Q: The target is an XRE family transcriptional regulator from Betaproteobacteria: MMPSDSDPRWLSLLRAEAARTSIAATAALLGYSRTSISLALAGRYTARTDTLARVVVERLDTPVDCPYLGETLESDVCRSYCTGPAPSHNPLKMAHWRACQQCQNCCKTEK

The starting binder is a nanobody, numbered sequentially: QVQLVESGGGLVQAGGSLRLSCAASGATDIINFMTWFRQAPGKEREFVAAVQWISGLTTYLPSVKGRFTISRDNAKNTVYLQMSSLKPEDTAVYYCGGLTGRRFKDEKYYDYWGQGTQVTVSS

Predicted starting complex, target first:
Amino acid sequence: MMPSDSDPRWLSLLRAEAARTSIAATAALLGYSRTSISLALAGRYTARTDTLARVVVERLDTPVDCPYLGETLESDVCRSYCTGPAPSHNPLKMAHWRACQQCQNCCKTEK
Amino acid sequence: QVQLVESGGGLVQAGGSLRLSCAASGATDIINFMTWFRQAPGKEREFVAAVQWISGLTTYLPSVKGRFTISRDNAKNTVYLQMSSLKPEDTAVYYCGGLTGRRFKDEKYYDYWGQGTQVTVSS
Repeated sequence: MMPSDSDPRWLSLLRAEAARTSIAATAALLGYSRTSISLALAGRYTARTDTLARVVVERLDTPVDCPYLGETLESDVCRSYCTGPAPSHNPLKMAHWRACQQCQNCCKTEK
Repeated sequence: QVQLVESGGGLVQAGGSLRLSCAASGATDIINFMTWFRQAPGKEREFVAAVQWISGLTTYLPSVKGRFTISRDNAKNTVYLQMSSLKPEDTAVYYCGGLTGRRFKDEKYYDYWGQGTQVTVSS
């Protein structure tokens, strides 16, 4: 099932992290139970979602520290390196692209 | 739950070497980065080096690059910090950190910490 364009930002972040790792890892990161995260992803979370939403944004909508460059990147910049086509004409950019393909920071979500 | 235990600290002369170890146990499959931080008396905890658990990518505090090497032994779930050309300013308590997130330079984002191991470099 494709994500809705009308999803609030915190839910989009939560879906992306759960897809990148797992529901269990995402729950551990956020300090929530696996069950609470599963319910939130299914649209069935019955507790106050404003607390969860704040935690998700605080933890997941942050800049990313890039282990290849040794620099802090904006999340969208990191994603652009990861999801872009292989820059086979430039050896330096190709080396970076290869590192991104193996990097746990790289989102594997399809569109 | 993840538990982290550091070892290998001690007293060493300037120019000397030490190897720190951080043994990880528990649910280690959720870890993105294993990291070394250090804290000198009266100072804030400072990022030293990180290794990404699966990819093996490493990064370093600029002042230790070329002198320190972080590595991982997959079979033992253990991370090492090989320190060489040690200087008195490297004196600190060294902490192993486990991070499930992506902000490895910022201590406030870390989920797991060891108790620390003292490194003292005499002049």

A: All structures and binding effects discussed here are computed predictions; none is measured in a laboratory.

Q: What does F104R do in the binder's CDR3?

A: It is predicted to destabilize the complex greatly. The phenylalanine lies against target D65, C66 and P67, with a backbone hydrogen bond to D65. With arginine, no reliable binding mode emerges, so this patch may need a ring more than a flexible, charged chain. The starting design remains the incumbent, the best so far.

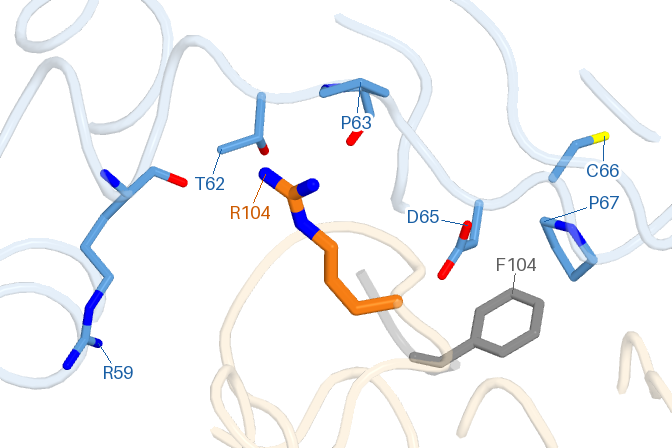
F104R is overlaid on the earlier pose near target D65, C66 and P67, with the old side chain gray, the new one orange and target residues blue. These views use one predicted model apiece and draw its polar contacts as dashes; the discussion ignores those that don't recur across predictions.

Q: What about Q52E+F104M?

A: This variant ranks far worse and cannot be placed with confidence. In CDR2, Q52 touches target C103 and Q104 and hydrogen-bonds to the Q104 backbone. Glutamate lacks the amide's hydrogen-bond donor, and methionine lacks the aromatic ring; either loss could be responsible.

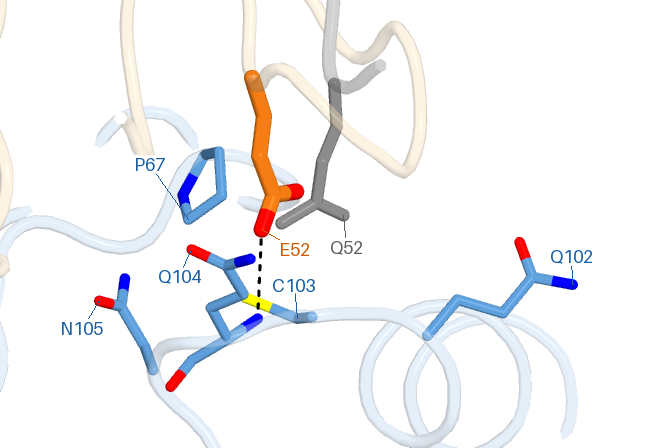
Q52E is shown near target P67, C103 and Q104.

Q: And F33A+Q52M+I54R?

A: It ranks about the same, so the incumbent stays. In CDR1, A33 gives up the ring's contacts with target P67 and N105, while binder M52 moves onto P67, perhaps filling the vacancy. Binder R54 still touches target Q104, but the backbone hydrogen bonds from binder positions 53 and 54 to it disappear.

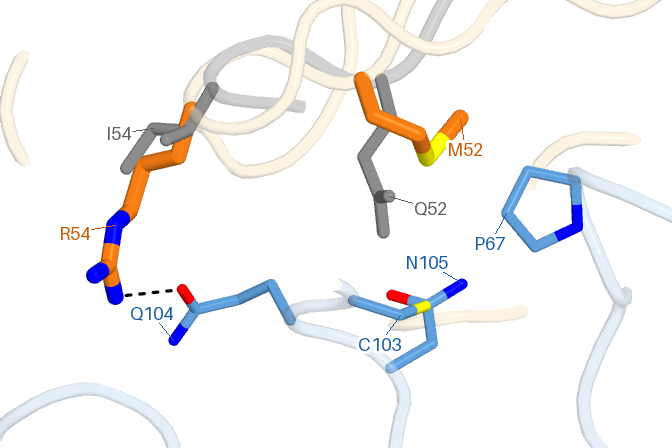
Q52M and I54R appear with target P67 and Q104.

Q: How does Q52M fare alone?

A: It ranks far worse. Methionine stays beside target C103 and Q104 but cannot make glutamine's hydrogen bond. Binder W53 and I54 also lose their backbone bonds to Q104, and binder L57 leaves target P67. Apparently F33A, I54R or both offset this cost in the previous variant.

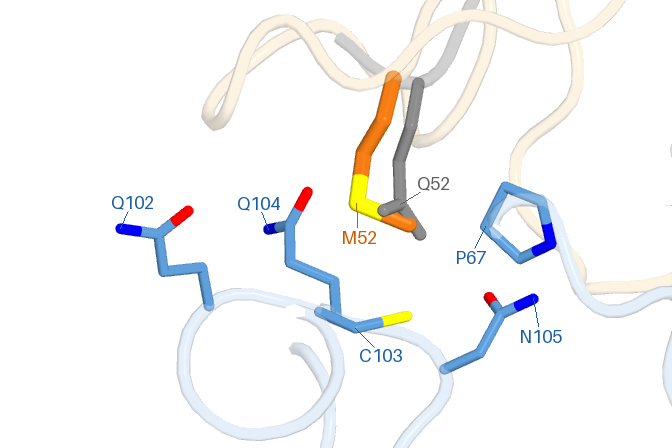
Q52M is drawn beside target P67, C103 and Q104.

Q: What happens with R102L+R103Y in CDR3?

A: The pair is predicted to destabilize the complex severely, leaving no dependable pose. Binder R102 rests on target V64 and N105 and pairs backbones with D65, while binder R103 covers target T62 and P63 and forms a salt bridge with D65. Removing positive charge near that aspartate is a plausible cause.

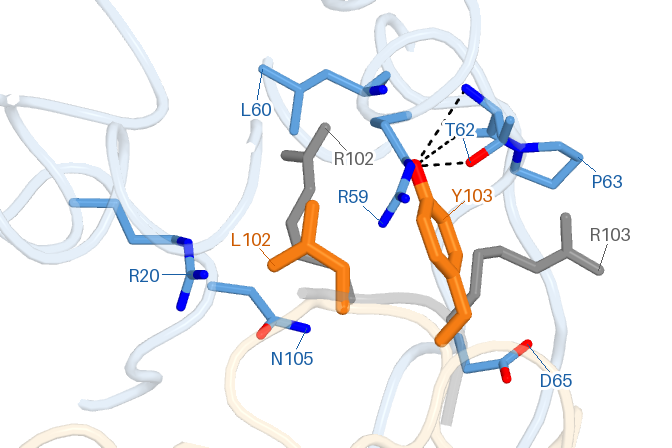
R102L+R103Y is shown with target T62, P63, D65 and N105.

Q: How about I54P+Y109E?

A: It ranks far worse, and its placement is uncertain. Proline has no backbone NH and could disrupt the hydrogen bond from binder I54 to target Q104. Glutamate replaces a CDR3 ring that leans on target T62. Their effects cannot be separated.

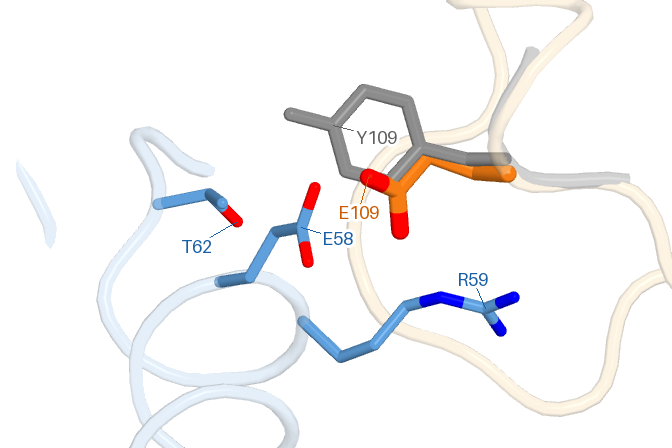
Y109E is superimposed on the earlier pose beside target E58, R59 and T62.

Q: What does L57M+T100P+K105M give?

A: Predicted stability is essentially unchanged, and the substitutions are not kept. In CDR2, M57 retains leucine's contacts with target P67, A99 and C103 and adds Y68. In CDR3, P100 touches target L29 as threonine does. Binder M105 keeps the backbone bond to target D65 but trades lysine's hydrogen bond to G70 for contact with E71. Gains and losses may cancel.

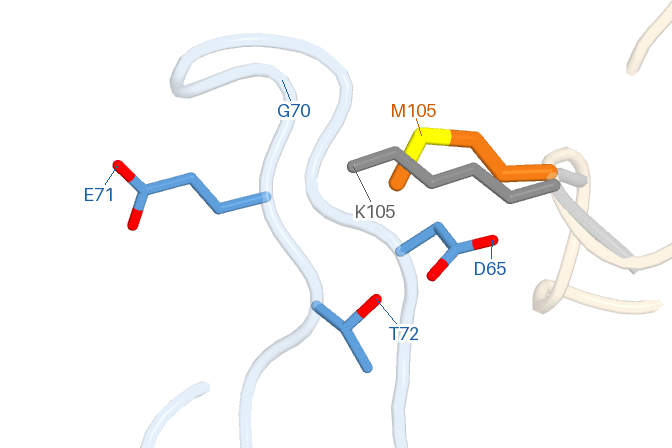
K105M appears beside target D65, G70 and E71.

Q: And Q52S+L57I, both in CDR2?

A: This ranks far worse, with no convincing docked arrangement. Serine may be too short to reach the target's Q104 backbone, and isoleucine, branched nearer its backbone, may fit target P67, A99 and C103 less well than leucine.

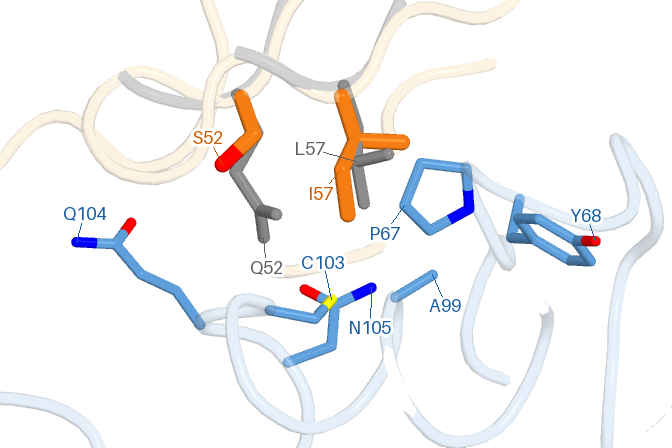
Q52S+L57I is drawn with target P67, A99, C103 and Q104.

Q: What about R102K+F104N?

A: A large destabilization is predicted, and the pose is unresolved. Lysine preserves the charge but not arginine's flat end group near target V64 and N105. Asparagine offers target C66 and P67 much less nonpolar surface than phenylalanine. That fits a need for the ring, without isolating it.

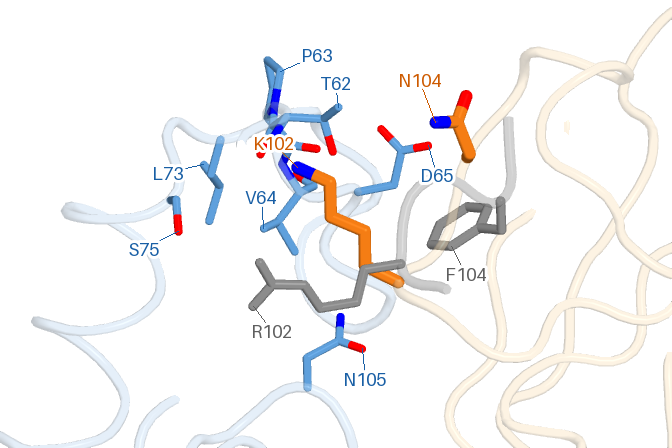
R102K+F104N is laid over the earlier pose near target P63, V64 and D65.

Q: How does Q52M+L57M+D111N compare?

A: It ranks better and becomes the incumbent. Binder M52 stays against target C103 and Q104, and binder M57 exchanges target C103 for Y68. In CDR3, N111 loses aspartate's salt bridge to target R59 and only grazes A28 and L29. The CDR2 backbone bonds to target Q104 also go. Since Q52M alone ranks far worse, one or both companions presumably compensate, though the contacts do not fully explain the gain.

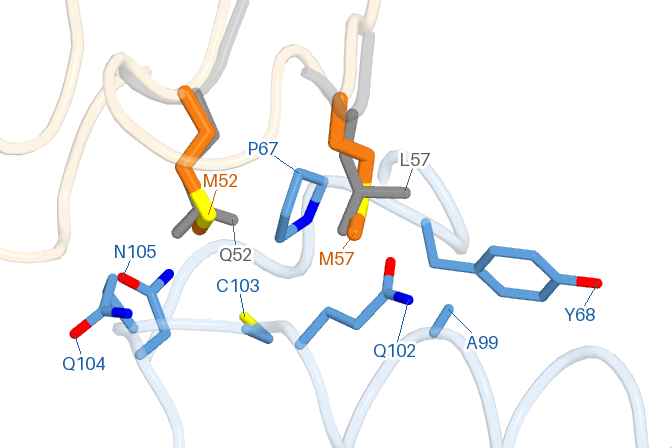
Q52M and L57M are shown with target P67, Y68, C103 and Q104.

Q: On that background, what does D106E do?

A: The ranking hardly moves, and D106 stays. Either acid at this CDR3 position only brushes target D65, so extra length probably has little to act on.

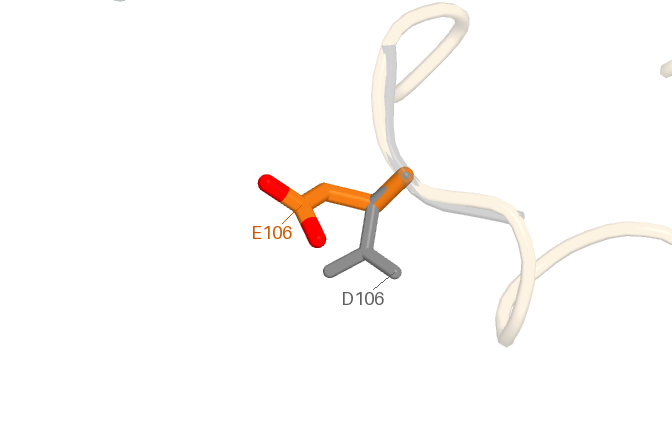
D106E is shown with no target residue near enough to draw.

Q: And T100P by itself?

A: It is predicted to stabilize the complex and is carried forward. In the incumbent, threonine merely skims target E17, R20 and L29. Proline settles against A28 and L29 on a target helix, and binder I30 gains contact with A28 too. The nonpolar ring likely suits that surface and may stiffen CDR3.

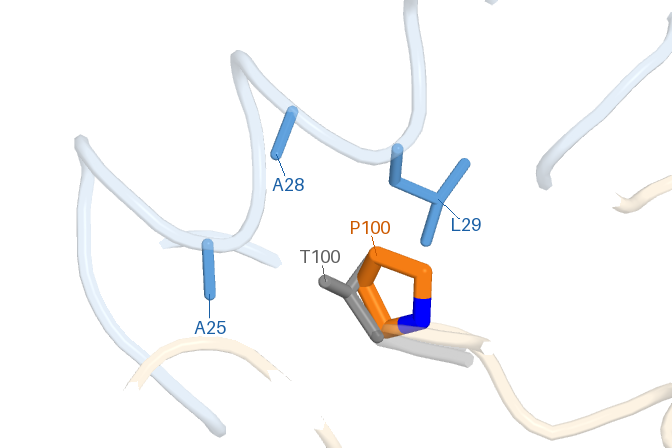
T100P appears beside target A25, A28 and L29.

Q: What follows from I30S+M52N+P100T?

A: The variant ranks far worse and has no trustworthy pose. Binder I30 and P100 together cover target A24, A25, A28 and L29, while binder M52 meets target C103 and Q104. Making all three polar probably weakens that packing, and it undoes the favorable proline substitution.

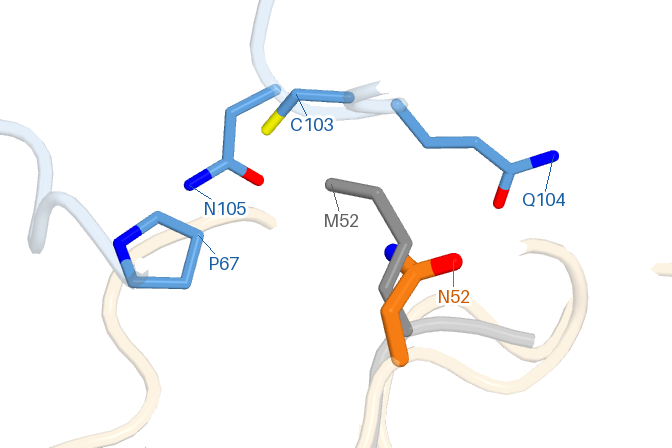
M52N is drawn near target P67, C103 and Q104.

Q: What about F33A+L99I?

A: This pair is predicted to stabilize the complex, giving a new incumbent. Binder A33 loses the ring's contacts with target P67 and N105. Binder M52 shifts from target C103 and Q104 onto P67, binder M57 gains target C103, and binder F104 leaves target C66. Removing the ring may make room for methionine, as in the earlier F33A variant. Neither residue at binder position 99 steadily touches the target, but L99I could contribute indirectly.

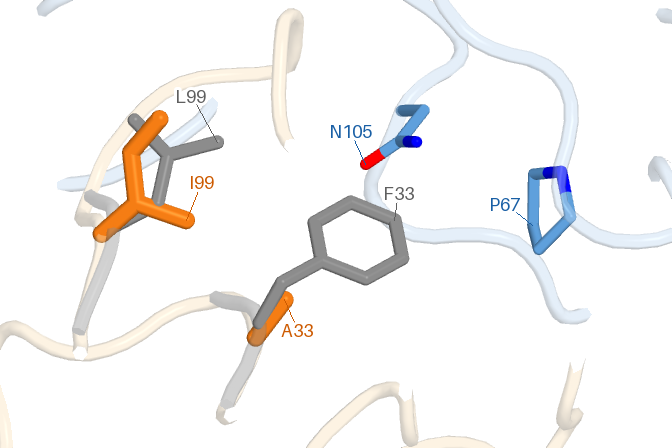
F33A+L99I is shown with target P67 and N105.

Q: How does I54K+K105M+N111D do?

A: It ranks far worse. Binder K54 still touches target Q104. Binder M105 lies against target G70 and E71 but loses the hydrogen bond to G70. Binder D111 does not recover its salt bridge with target R59, and binder Y109 loses a backbone bond to that arginine. The lost hydrogen bonds may matter, although binder T59 gains one to target P67, so the explanation is incomplete.

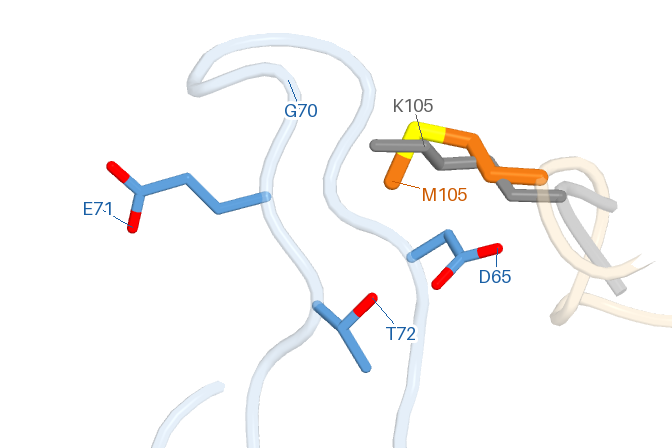
K105M is drawn with target D65, G70 and E71.

Q: And M57L+R103F+Y109D?

A: These are predicted to destabilize the complex sharply, with no well-defined binding mode. Phenylalanine cannot form the salt bridge to target D65, aspartate lacks the ring that rests on target R59 and T62, and leucine may lose target Y68. Any of these could contribute.

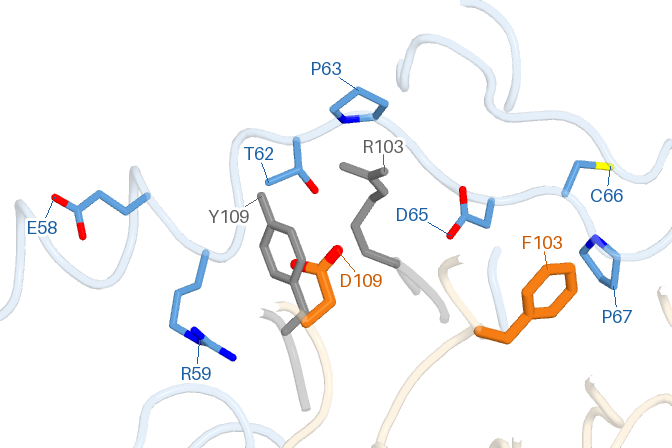
R103F and Y109D are overlaid on the earlier pose near target R59, T62, P63 and D65.

Q: Which design is best overall?

A: The one carrying F33A+Q52M+L57M+L99I+T100P+D111N, which ranks far better than the start and has a confidently predicted interface: QVQLVESGGGLVQAGGSLRLSCAASGATDIINAMTWFRQAPGKEREFVAAVMWISGMTTYLPSVKGRFTISRDNAKNTVYLQMSSLKPEDTAVYYCGGIPGRRFKDEKYYNYWGQGTQVTVSS

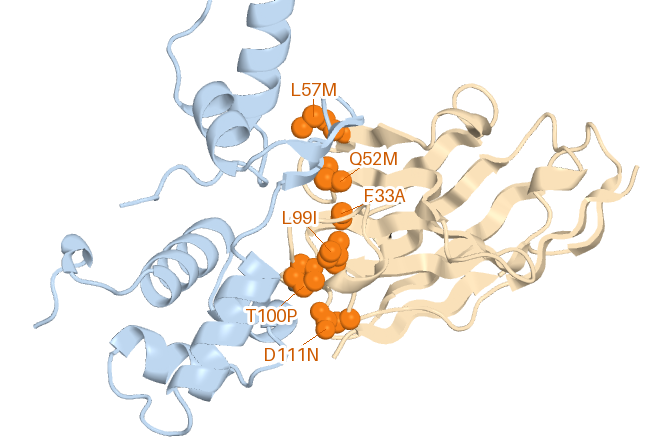
The final complex has the target in pale blue and the binder in pale orange, with side chains that differ from the start as orange spheres.

Q: What does this target want from a binder?

A: The predictions favor a CDR3 that holds the target strand at D65 through backbone hydrogen bonds from binder R102, F104 and K105 and a salt bridge from binder R103. An aromatic ring suits binder position 104, and binder Y109 supplies another against target R59 and T62.

Around that core they favor nonpolar packing: binder I30 and P100 on the target helix from A24 to L29, and binder M52 and M57 around target P67 and Y68, with a small residue at binder position 33. Of the gains, only T100P is isolated.

They argue against replacing binder F104 or introducing Q52M alone. Removing the charge at binder position 103, putting an acid at 109 or making the helix contacts polar also looks unfavorable, though that evidence comes mostly from combined substitutions.